Q: The target is a bacterial four helix bundle protein: MFQFENLIVWQKSIDYADRIYDLTDRFPRDEKFGLTAQLRRAAVSISSNIAEGDGRTSKTDHARFIEIAYGSLMETISQVTLAARRQWLSDDELAKLRHAAEEIARMLSGLRRSILAPSNKQ

The starting antibody Fv, numbered sequentially along each chain, is: VH: DVQLKQSGPGLVQPSQSLSITCTVSGFSLTSSDIHWVRQSPGKGLEWLGVIWYDGSTFYNAAFISRLTISKDNSKSQVFFKMNSLQANDTGIYYCGRQENWQGLDYWGQGTSVTVSS VL: DIQMTQTTSSLSASLGDRVTISCRASQDIIDLLNWYQQKPDGTVKLLIYYTDDLESGVPSRFSGSGSGTDYSLTISNLEQEDIATYFCQQALLISTTFGGGTKLEIK

The predicted pose of the binder on its target:
Amino acid sequence: MFQFENLIVWQKSIDYADRIYDLTDRFPRDEKFGLTAQLRRAAVSISSNIAEGDGRTSKTDHARFIEIAYGSLMETISQVTLAARRQWLSDDELAKLRHAAEEIARMLSGLRRSILAPSNKQ
Amino acid sequence: DVQLKQSGPGLVQPSQSLSITCTVSGFSLTSSDIHWVRQSPGKGLEWLGVIWYDGSTFYNAAFISRLTISKDNSKSQVFFKMNSLQANDTGIYYCGRQENWQGLDYWGQGTSVTVSS
Amino acid sequence: DIQMTQTTSSLSASLGDRVTISCRASQDIIDLLNWYQQKPDGTVKLLIYYTDDLESGVPSRFSGSGSGTDYSLTISNLEQEDIATYFCQQALLISTTFGGGTKLEIK
């Protein structure tokens, strides 16, 4: 069992991506290589960058991957907002995704801050 | 209304297995995660493991060799089984719901378990 | 593992008092700290998640604060129904841990 698997933010990012896969199954077939593919790629990137950052020994590198995960999370919000305007997602589905993303964003920001904090013995 | 109701025997002999069923209502096991926590005399609350909405599990490392959590989504039931109980496993065992990535918002009533010496 | 410490195991206060319960983590838990109330009958209830977010249906006299390794639960205007044991929990790791609890009694 790898250390990143015990992080709640990693597990929640997997759940977020899994939900996006479920919701995008109902997107128009014409979007298979369009918004569906882009949204799924961005969603997977969140958890992937959390895991990759945890594999880095440098705190600066670790924090940079957390920033990339945060950026990918923001990308998914932009994309699901478009999908909702197209009525491919209901208002309730969008609200649940946004709530989940807000929680993940808080955790990623806290994690980055903690990684970059001066090393103090506790 | 959201409820978690626990059943199962409370008296267990040493080296025996403990089985508890947590039956849920007011929500679906396919959209929530169920955690197990025990409270032993003098130790307070101790997390044992979780079964995720998709049926995968994550266990406390101290219990992984003797703990199994499973569920039946269609019956709204979560099953807790712990083998090889000893006296220090005496306590109150709880199931708890996690939804919306928050704490355990609803708890079962608890199952008092006594492991006789 | 992340150890959660509540150094005060028992606390007595009068009705109407303001009570603060402390909790310390062995490492930075990035505000991922929950508070639970366990009534004498064993009933457990989530009060606060993410340090200071009040769970639905919890009275506004409960509040949380803290950051890093040091966290607090405050009960303003103590009422009879607040007789309980209060536990903190770190939620940074899936392998979550609880504080030892603080039992609150009314004088």

A: Every structure and binding effect here is computed, a plausible estimate rather than a measurement.

Q: What happens with histidine in place of VH Tyr53, arginine in place of VH Gln102, glutamine in place of VL Ala91 and valine in place of VL Ile94?

A: This mutant is predicted to boost binding and becomes the baseline. The contacts hardly explain why. In CDR-L3, Val94 keeps isoleucine's backbone hydrogen bonds to target Asn6, while Gln91, like alanine, only grazes target Ile8. Arg102 just reaches target His99, and His53 gives up tyrosine's hydrogen bond to target Asp18.

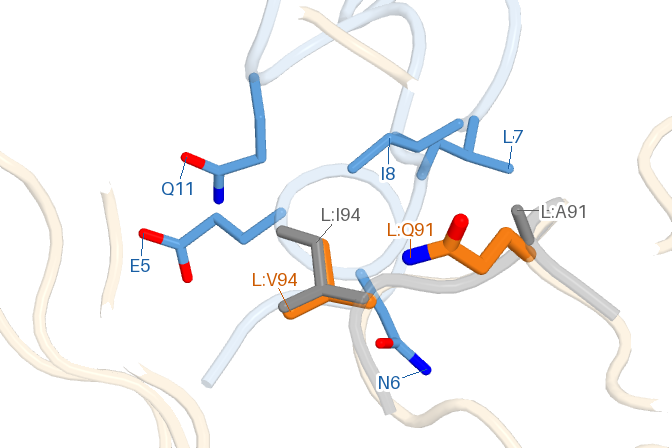
Valine replaces VL Ile94 and glutamine VL Ala91 near target Asn6, Ile8 and Gln11, with old side chains gray, new ones orange and target residues blue. Only one of the repeated predictions is pictured each time, with dashes for its possible hydrogen bonds; the text follows the consensus of the predictions, so the two can differ.

Q: What about tyrosine in place of VH Trp52, aspartate in place of VH Trp101, glutamine in place of VL Tyr50 and serine in place of VL Val94?

A: Binding is predicted to diminish sharply, and no reliable pose emerges. All four original residues pack against the target, Trp101 against a stretch including Ile104 and Met107. Smaller, more polar replacements plausibly remove too much nonpolar surface.

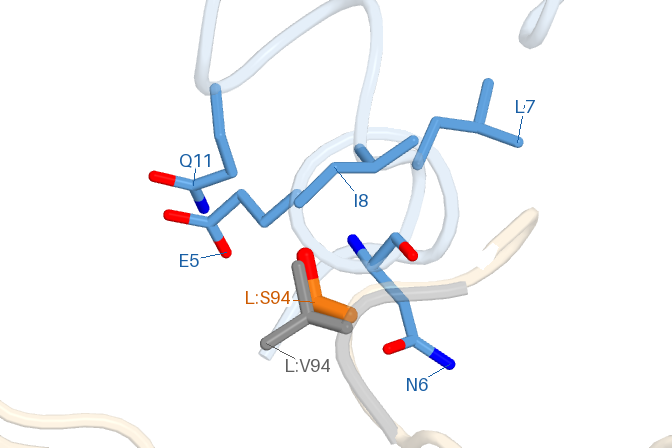
Serine in place of VL Val94, overlaid on the baseline pose near target Asn6, Ile8 and Gln11.

Q: And aspartate in place of VH Asn100, tyrosine in place of VH Trp101, glutamate in place of VL Asp53 and threonine in place of VL Ser95?

A: Together they are predicted to boost binding, and all carry forward. In CDR-H3, Tyr101 leaves the Met107 side of the target for Ile8, Gln11 and Asp15, hydrogen bonding to that aspartate. Asp100 gains a backbone hydrogen bond to target Lys12, and VH Arg102 now engages target His99 and Glu103. Thr95 adds packing on target Asn6, while Glu53 retains the salt bridge to target Arg106. The rearranged CDR-H3 may account for the gain.

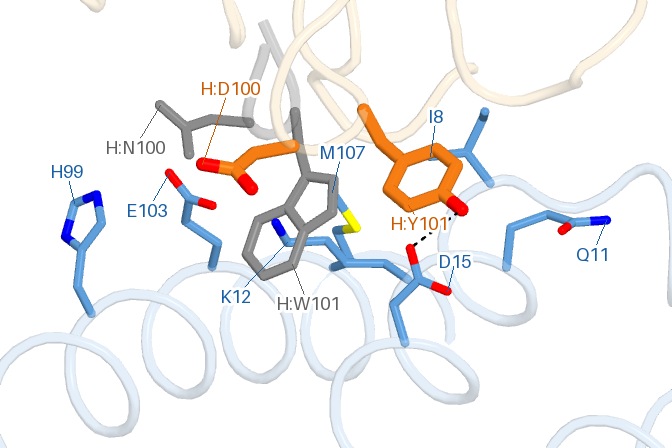
Tyrosine in place of VH Trp101 and aspartate in place of VH Asn100, with target Ile8, Gln11, Lys12 and Asp15.

Q: Suppose we put phenylalanine in place of VH Tyr101, threonine in place of VL Asp28, leucine in place of VL Glu53 and threonine in place of VL Leu92?

A: That is predicted to diminish binding greatly. Phenylalanine lacks the hydroxyl that reaches target Asp15, Thr28 loses the hydrogen bond to target Ser114, and uncharged Leu53 cannot pair with target Arg106. Thr92 keeps the backbone bond to target Ile8, so the lost polar contacts look more responsible.

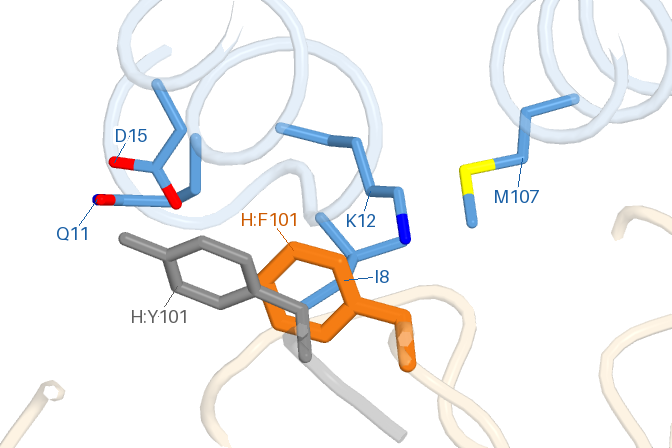
Phenylalanine in place of VH Tyr101, with target Ile8, Lys12, Asp15 and Met107.

Q: How do asparagine in place of VH Phe58, tyrosine in place of VL Ile30 and glutamate in place of VL Tyr50 fare?

A: They are predicted to diminish binding severely, leaving the pose uncertain. In the baseline, Phe58 covers target Met1 and Asn6, Ile30 sits against target Gly110 and Leu111, and Tyr50 lies on target Glu103 and Met107. Tyr30 may crowd the helix, and Glu50 could repel Glu103.

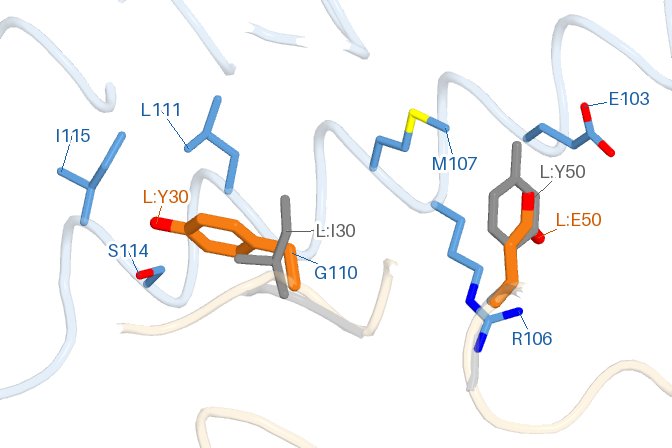
Tyrosine in place of VL Ile30 and glutamate in place of VL Tyr50, overlaid on the baseline pose near target Glu103, Met107 and Gly110.

Q: What of glutamine in place of VH Tyr101, histidine in place of VH Arg102, isoleucine in place of VL Gln91 and phenylalanine in place of VL Leu93?

A: Predicted binding is essentially unchanged, so the baseline stays. Gln101 preserves the hydrogen bond to target Asp15 without a ring, and His102 trades the salt bridge to target Glu103 for a hydrogen bond. Ile91 and Phe93 add packing on target Ile8 and Leu7 respectively, perhaps offsetting the losses.

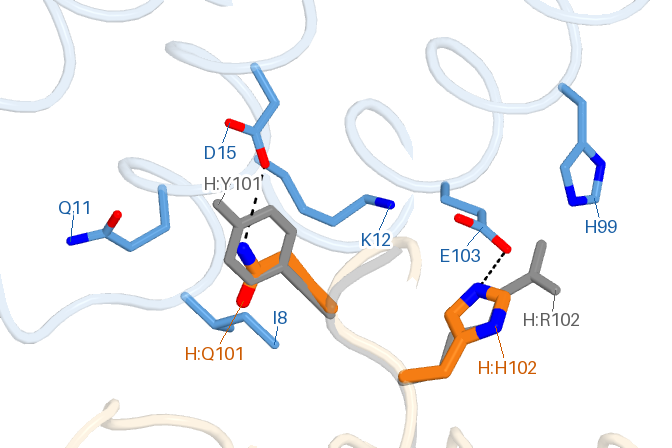
Glutamine in place of VH Tyr101 and histidine in place of VH Arg102, with target Lys12, Asp15 and Glu103.

Q: Within VL alone, what about glutamate in place of Asp28, leucine in place of Tyr50 and aspartate in place of Glu53?

A: The mutant is predicted to diminish binding substantially. Asp53 still pairs with target Arg106, but the longer Glu28 misses the hydrogen bond to target Ser114, and Leu50 drops tyrosine's packing on target Glu103 and Met107. VH Tyr101 also lets go of target Asp15, suggesting that these loops position one another.

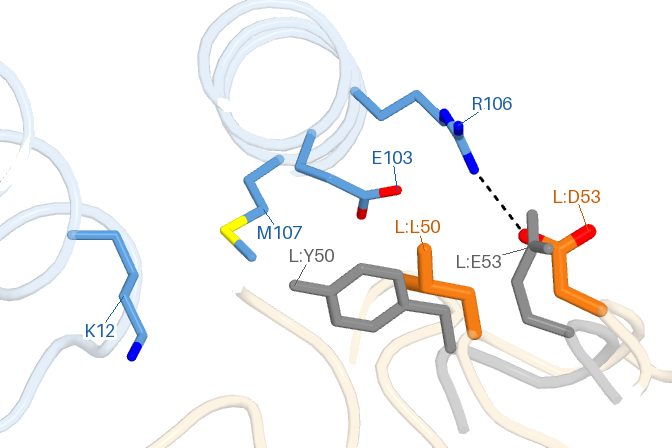
Leucine in place of VL Tyr50 and aspartate in place of VL Glu53, with target Glu103, Arg106 and Met107.

Q: And tyrosine in place of VH Phe58, methionine in place of VH Tyr101, proline in place of VL Asp31 and phenylalanine in place of VL Leu93?

A: These are predicted to diminish binding markedly. The pose shifts: Met101 lies toward target Met107 with no bond to Asp15, and VH Arg102 loses target His99 and Glu103. Tyr58 gains a hydrogen bond to target Asn6, Pro31 meets target Gly110 and Phe93 reaches target Leu7, evidently without compensating.

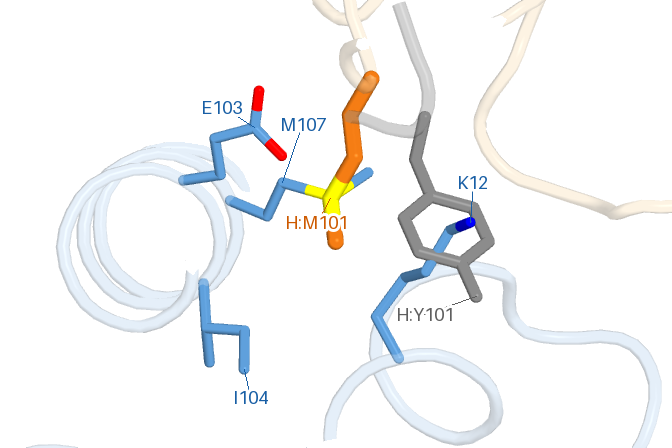
Methionine in place of VH Tyr101 near target Lys12, Glu103 and Met107, with the old binder overlaid on the new pose.

Q: What if VL has glutamine in place of Asp28, tryptophan in place of Asp52 and asparagine in place of Leu93?

A: Binding is predicted to diminish considerably. Gln28 only brushes target Ser114, and Trp52 forfeits aspartate's salt bridge to target Arg106 without finding a steady partner. Those losses probably outweigh Asn93's new hydrogen bond to the backbone of target Asn6.

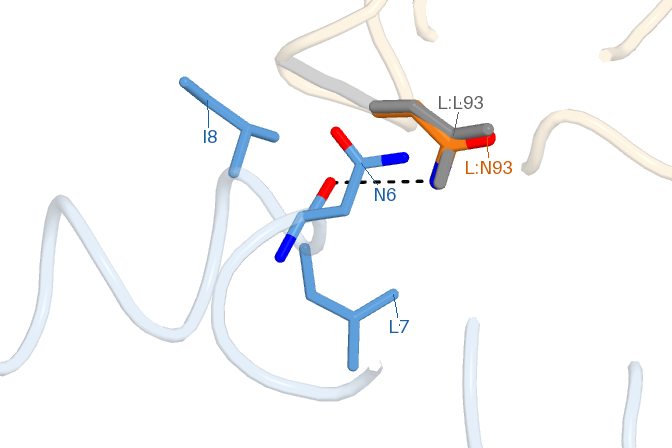
Asparagine in place of VL Leu93, with target Asn6, Leu7 and Ile8.

Q: Consider lysine in place of VH Arg102, valine in place of VL Ile30, isoleucine in place of VL Asp31 and proline in place of VL Thr95.

A: The combination is predicted to diminish binding drastically, with no dependable pose to inspect. Proline lacks both the backbone NH and the hydroxyl that threonine can offer target Asn6. Lysine may not span target His99 and Glu103, valine offers target Leu111 less surface, and Ile31 removes a negative charge near target Arg106.

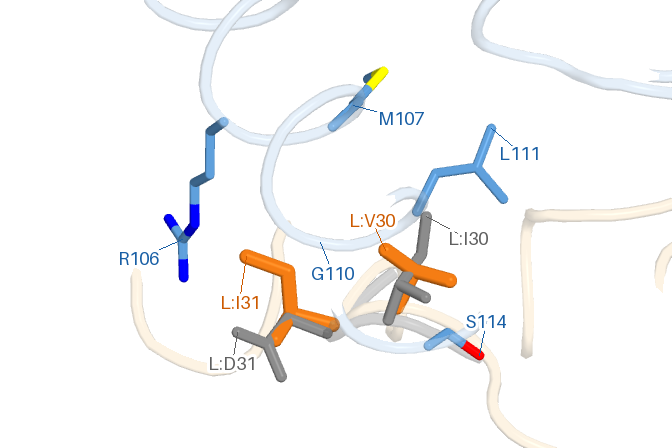
Valine in place of VL Ile30 and isoleucine in place of VL Asp31, overlaid on the baseline pose near target Arg106, Gly110 and Leu111.

Q: How about phenylalanine in place of VH Trp52, tryptophan in place of VH Tyr101, asparagine in place of VH Leu104 and alanine in place of VL Val94?

A: They are predicted to diminish binding strongly. Trp101 settles on target Ile104 and Met107, away from Asp15. Ala94 keeps its backbone bonds but loses valine's packing on target Asn6 and Gln11. Position 52 remains marginal, and position 104 has no steady target contact, though a polar residue there might unsettle CDR-H3.

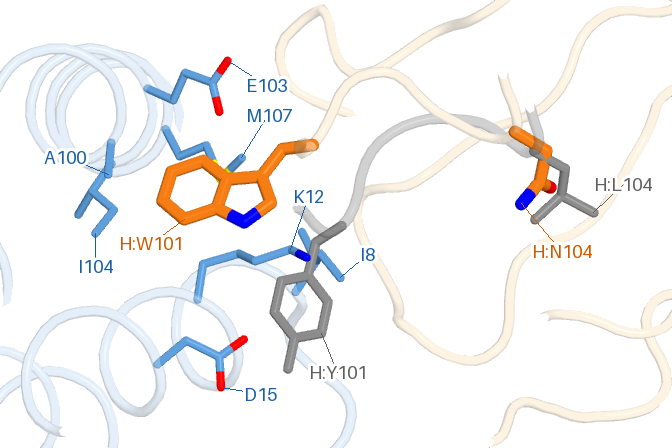
Tryptophan in place of VH Tyr101 and asparagine in place of VH Leu104, with target Lys12, Asp15, Ile104 and Met107.

Q: And valine in place of VH Tyr101, threonine in place of VL Asp31, threonine in place of VL Tyr50 and lysine in place of VL Leu93?

A: This set is predicted to diminish binding. Val101 has no side-chain donor for target Asp15 and lies by Glu103 and Met107 instead. Neither threonine holds a steady contact, and VL Asp52 and VH Arg102 lose their salt bridges. Lys93's extra packing on target Leu7 seems insufficient.

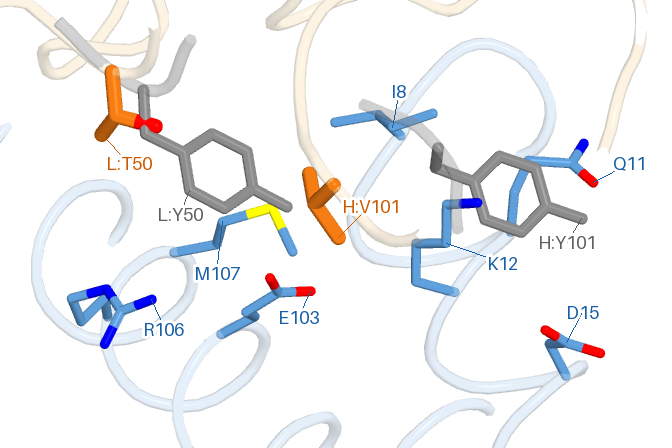
Valine in place of VH Tyr101 and threonine in place of VL Tyr50, with target Asp15, Glu103, Arg106 and Met107.

Q: Within VH alone, what about leucine in place of Trp52, tryptophan in place of Tyr101 and isoleucine in place of Leu104?

A: These edits are predicted to boost binding and form the new baseline. This time Trp101 takes tyrosine's site on target Ile8, Gln11 and Lys12, and hydrogen bonds to Asp15, as an indole NH can. VL Asp31 gains a salt bridge to target Arg106. Leu52 scarcely meets target Gln11 and Ile104 makes no steady contact, but since tryptophan sits elsewhere in the earlier mutants, its surroundings probably steer it.

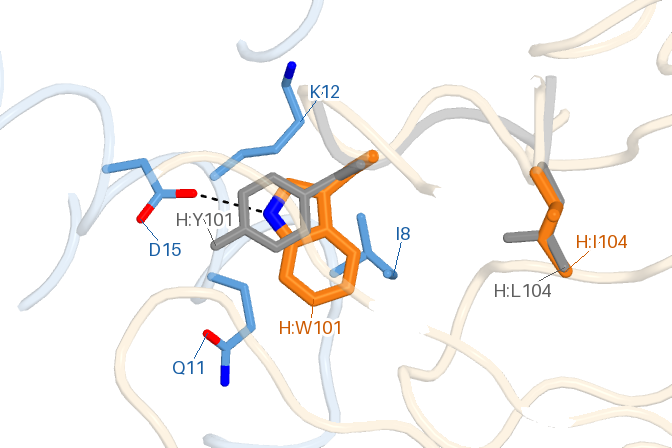
Tryptophan in place of VH Tyr101 and isoleucine in place of VH Leu104, with target Ile8, Gln11, Lys12 and Asp15.

Q: What happens with tyrosine in place of VH Asp100, tyrosine in place of VH Trp101, asparagine in place of VL Asp28 and leucine in place of VL Thr95?

A: Binding is predicted to diminish steeply. Tyr100 keeps the backbone bond to target Lys12, but Tyr101 moves to target Glu103 and Met107, so a suitable donor apparently needs the right placement too. Asn28 loses the hydrogen bond to target Ser114, and Leu95 loses threonine's side-chain bond to target Asn6.

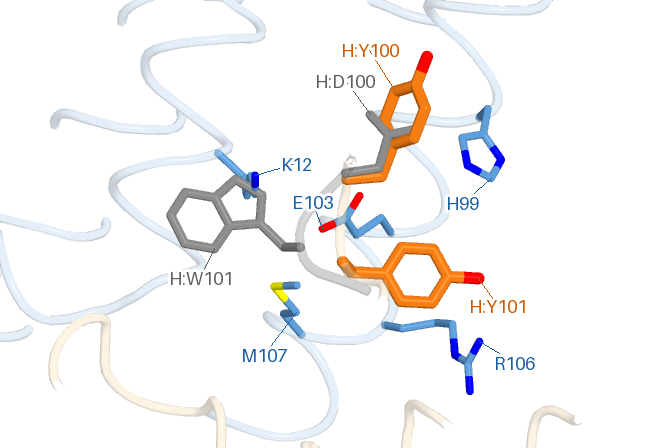
Tyrosines in place of VH Trp101 and Asp100 near target Lys12, Glu103 and Met107, with the old binder overlaid on the new pose.

Q: Which design comes out best?

A: The baseline carrying VH Leu52, Trp101 and Ile104 has a confidently modelled interface and is predicted to bind far better than the start: VH: DVQLKQSGPGLVQPSQSLSITCTVSGFSLTSSDIHWVRQSPGKGLEWLGVILHDGSTFYNAAFISRLTISKDNSKSQVFFKMNSLQANDTGIYYCGRQEDWRGIDYWGQGTSVTVSS VL: DIQMTQTTSSLSASLGDRVTISCRASQDIIDLLNWYQQKPDGTVKLLIYYTDELESGVPSRFSGSGSGTDYSLTISNLEQEDIATYFCQQQLLVTTTFGGGTKLEIK

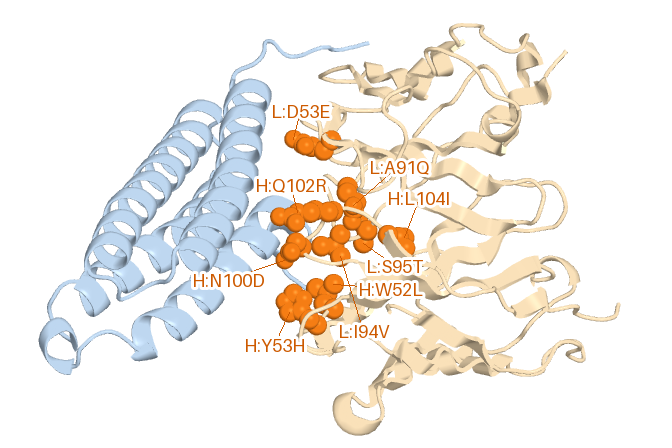
The final complex, with the target pale blue, the binder pale orange and side chains that differ from the start as orange spheres.

Q: What does this target want from a binder?

A: The predictions favor a large hydrogen bond donor at VH 101, tryptophan or tyrosine, seated against target Ile8, Gln11 and Lys12 and reaching Asp15. Around it, VH His53 also bonds to target Asp15, and VH Arg102 engages target His99 and Glu103. CDR-L3 holds target Asn6 and Ile8 through its backbone, helped by nonpolar VL Val94 and the hydroxyl of VL Thr95, with VH Phe58 packing alongside.

Along the target helix bearing Met107, they favor hydrophobic VL Ile30 and Leu32, aromatic VL Tyr50, acidic VL Asp31 and Asp52 for target Arg106, and VL Asp28 for target Ser114.

They disfavor replacing VL Tyr50 or Asp28, removing acidic partners of target Arg106, shrinking VL Val94, and putting proline or leucine at VL 95 or a side chain without a donor at VH 101. Because every mutant combines edits, these preferences are inferences from patterns.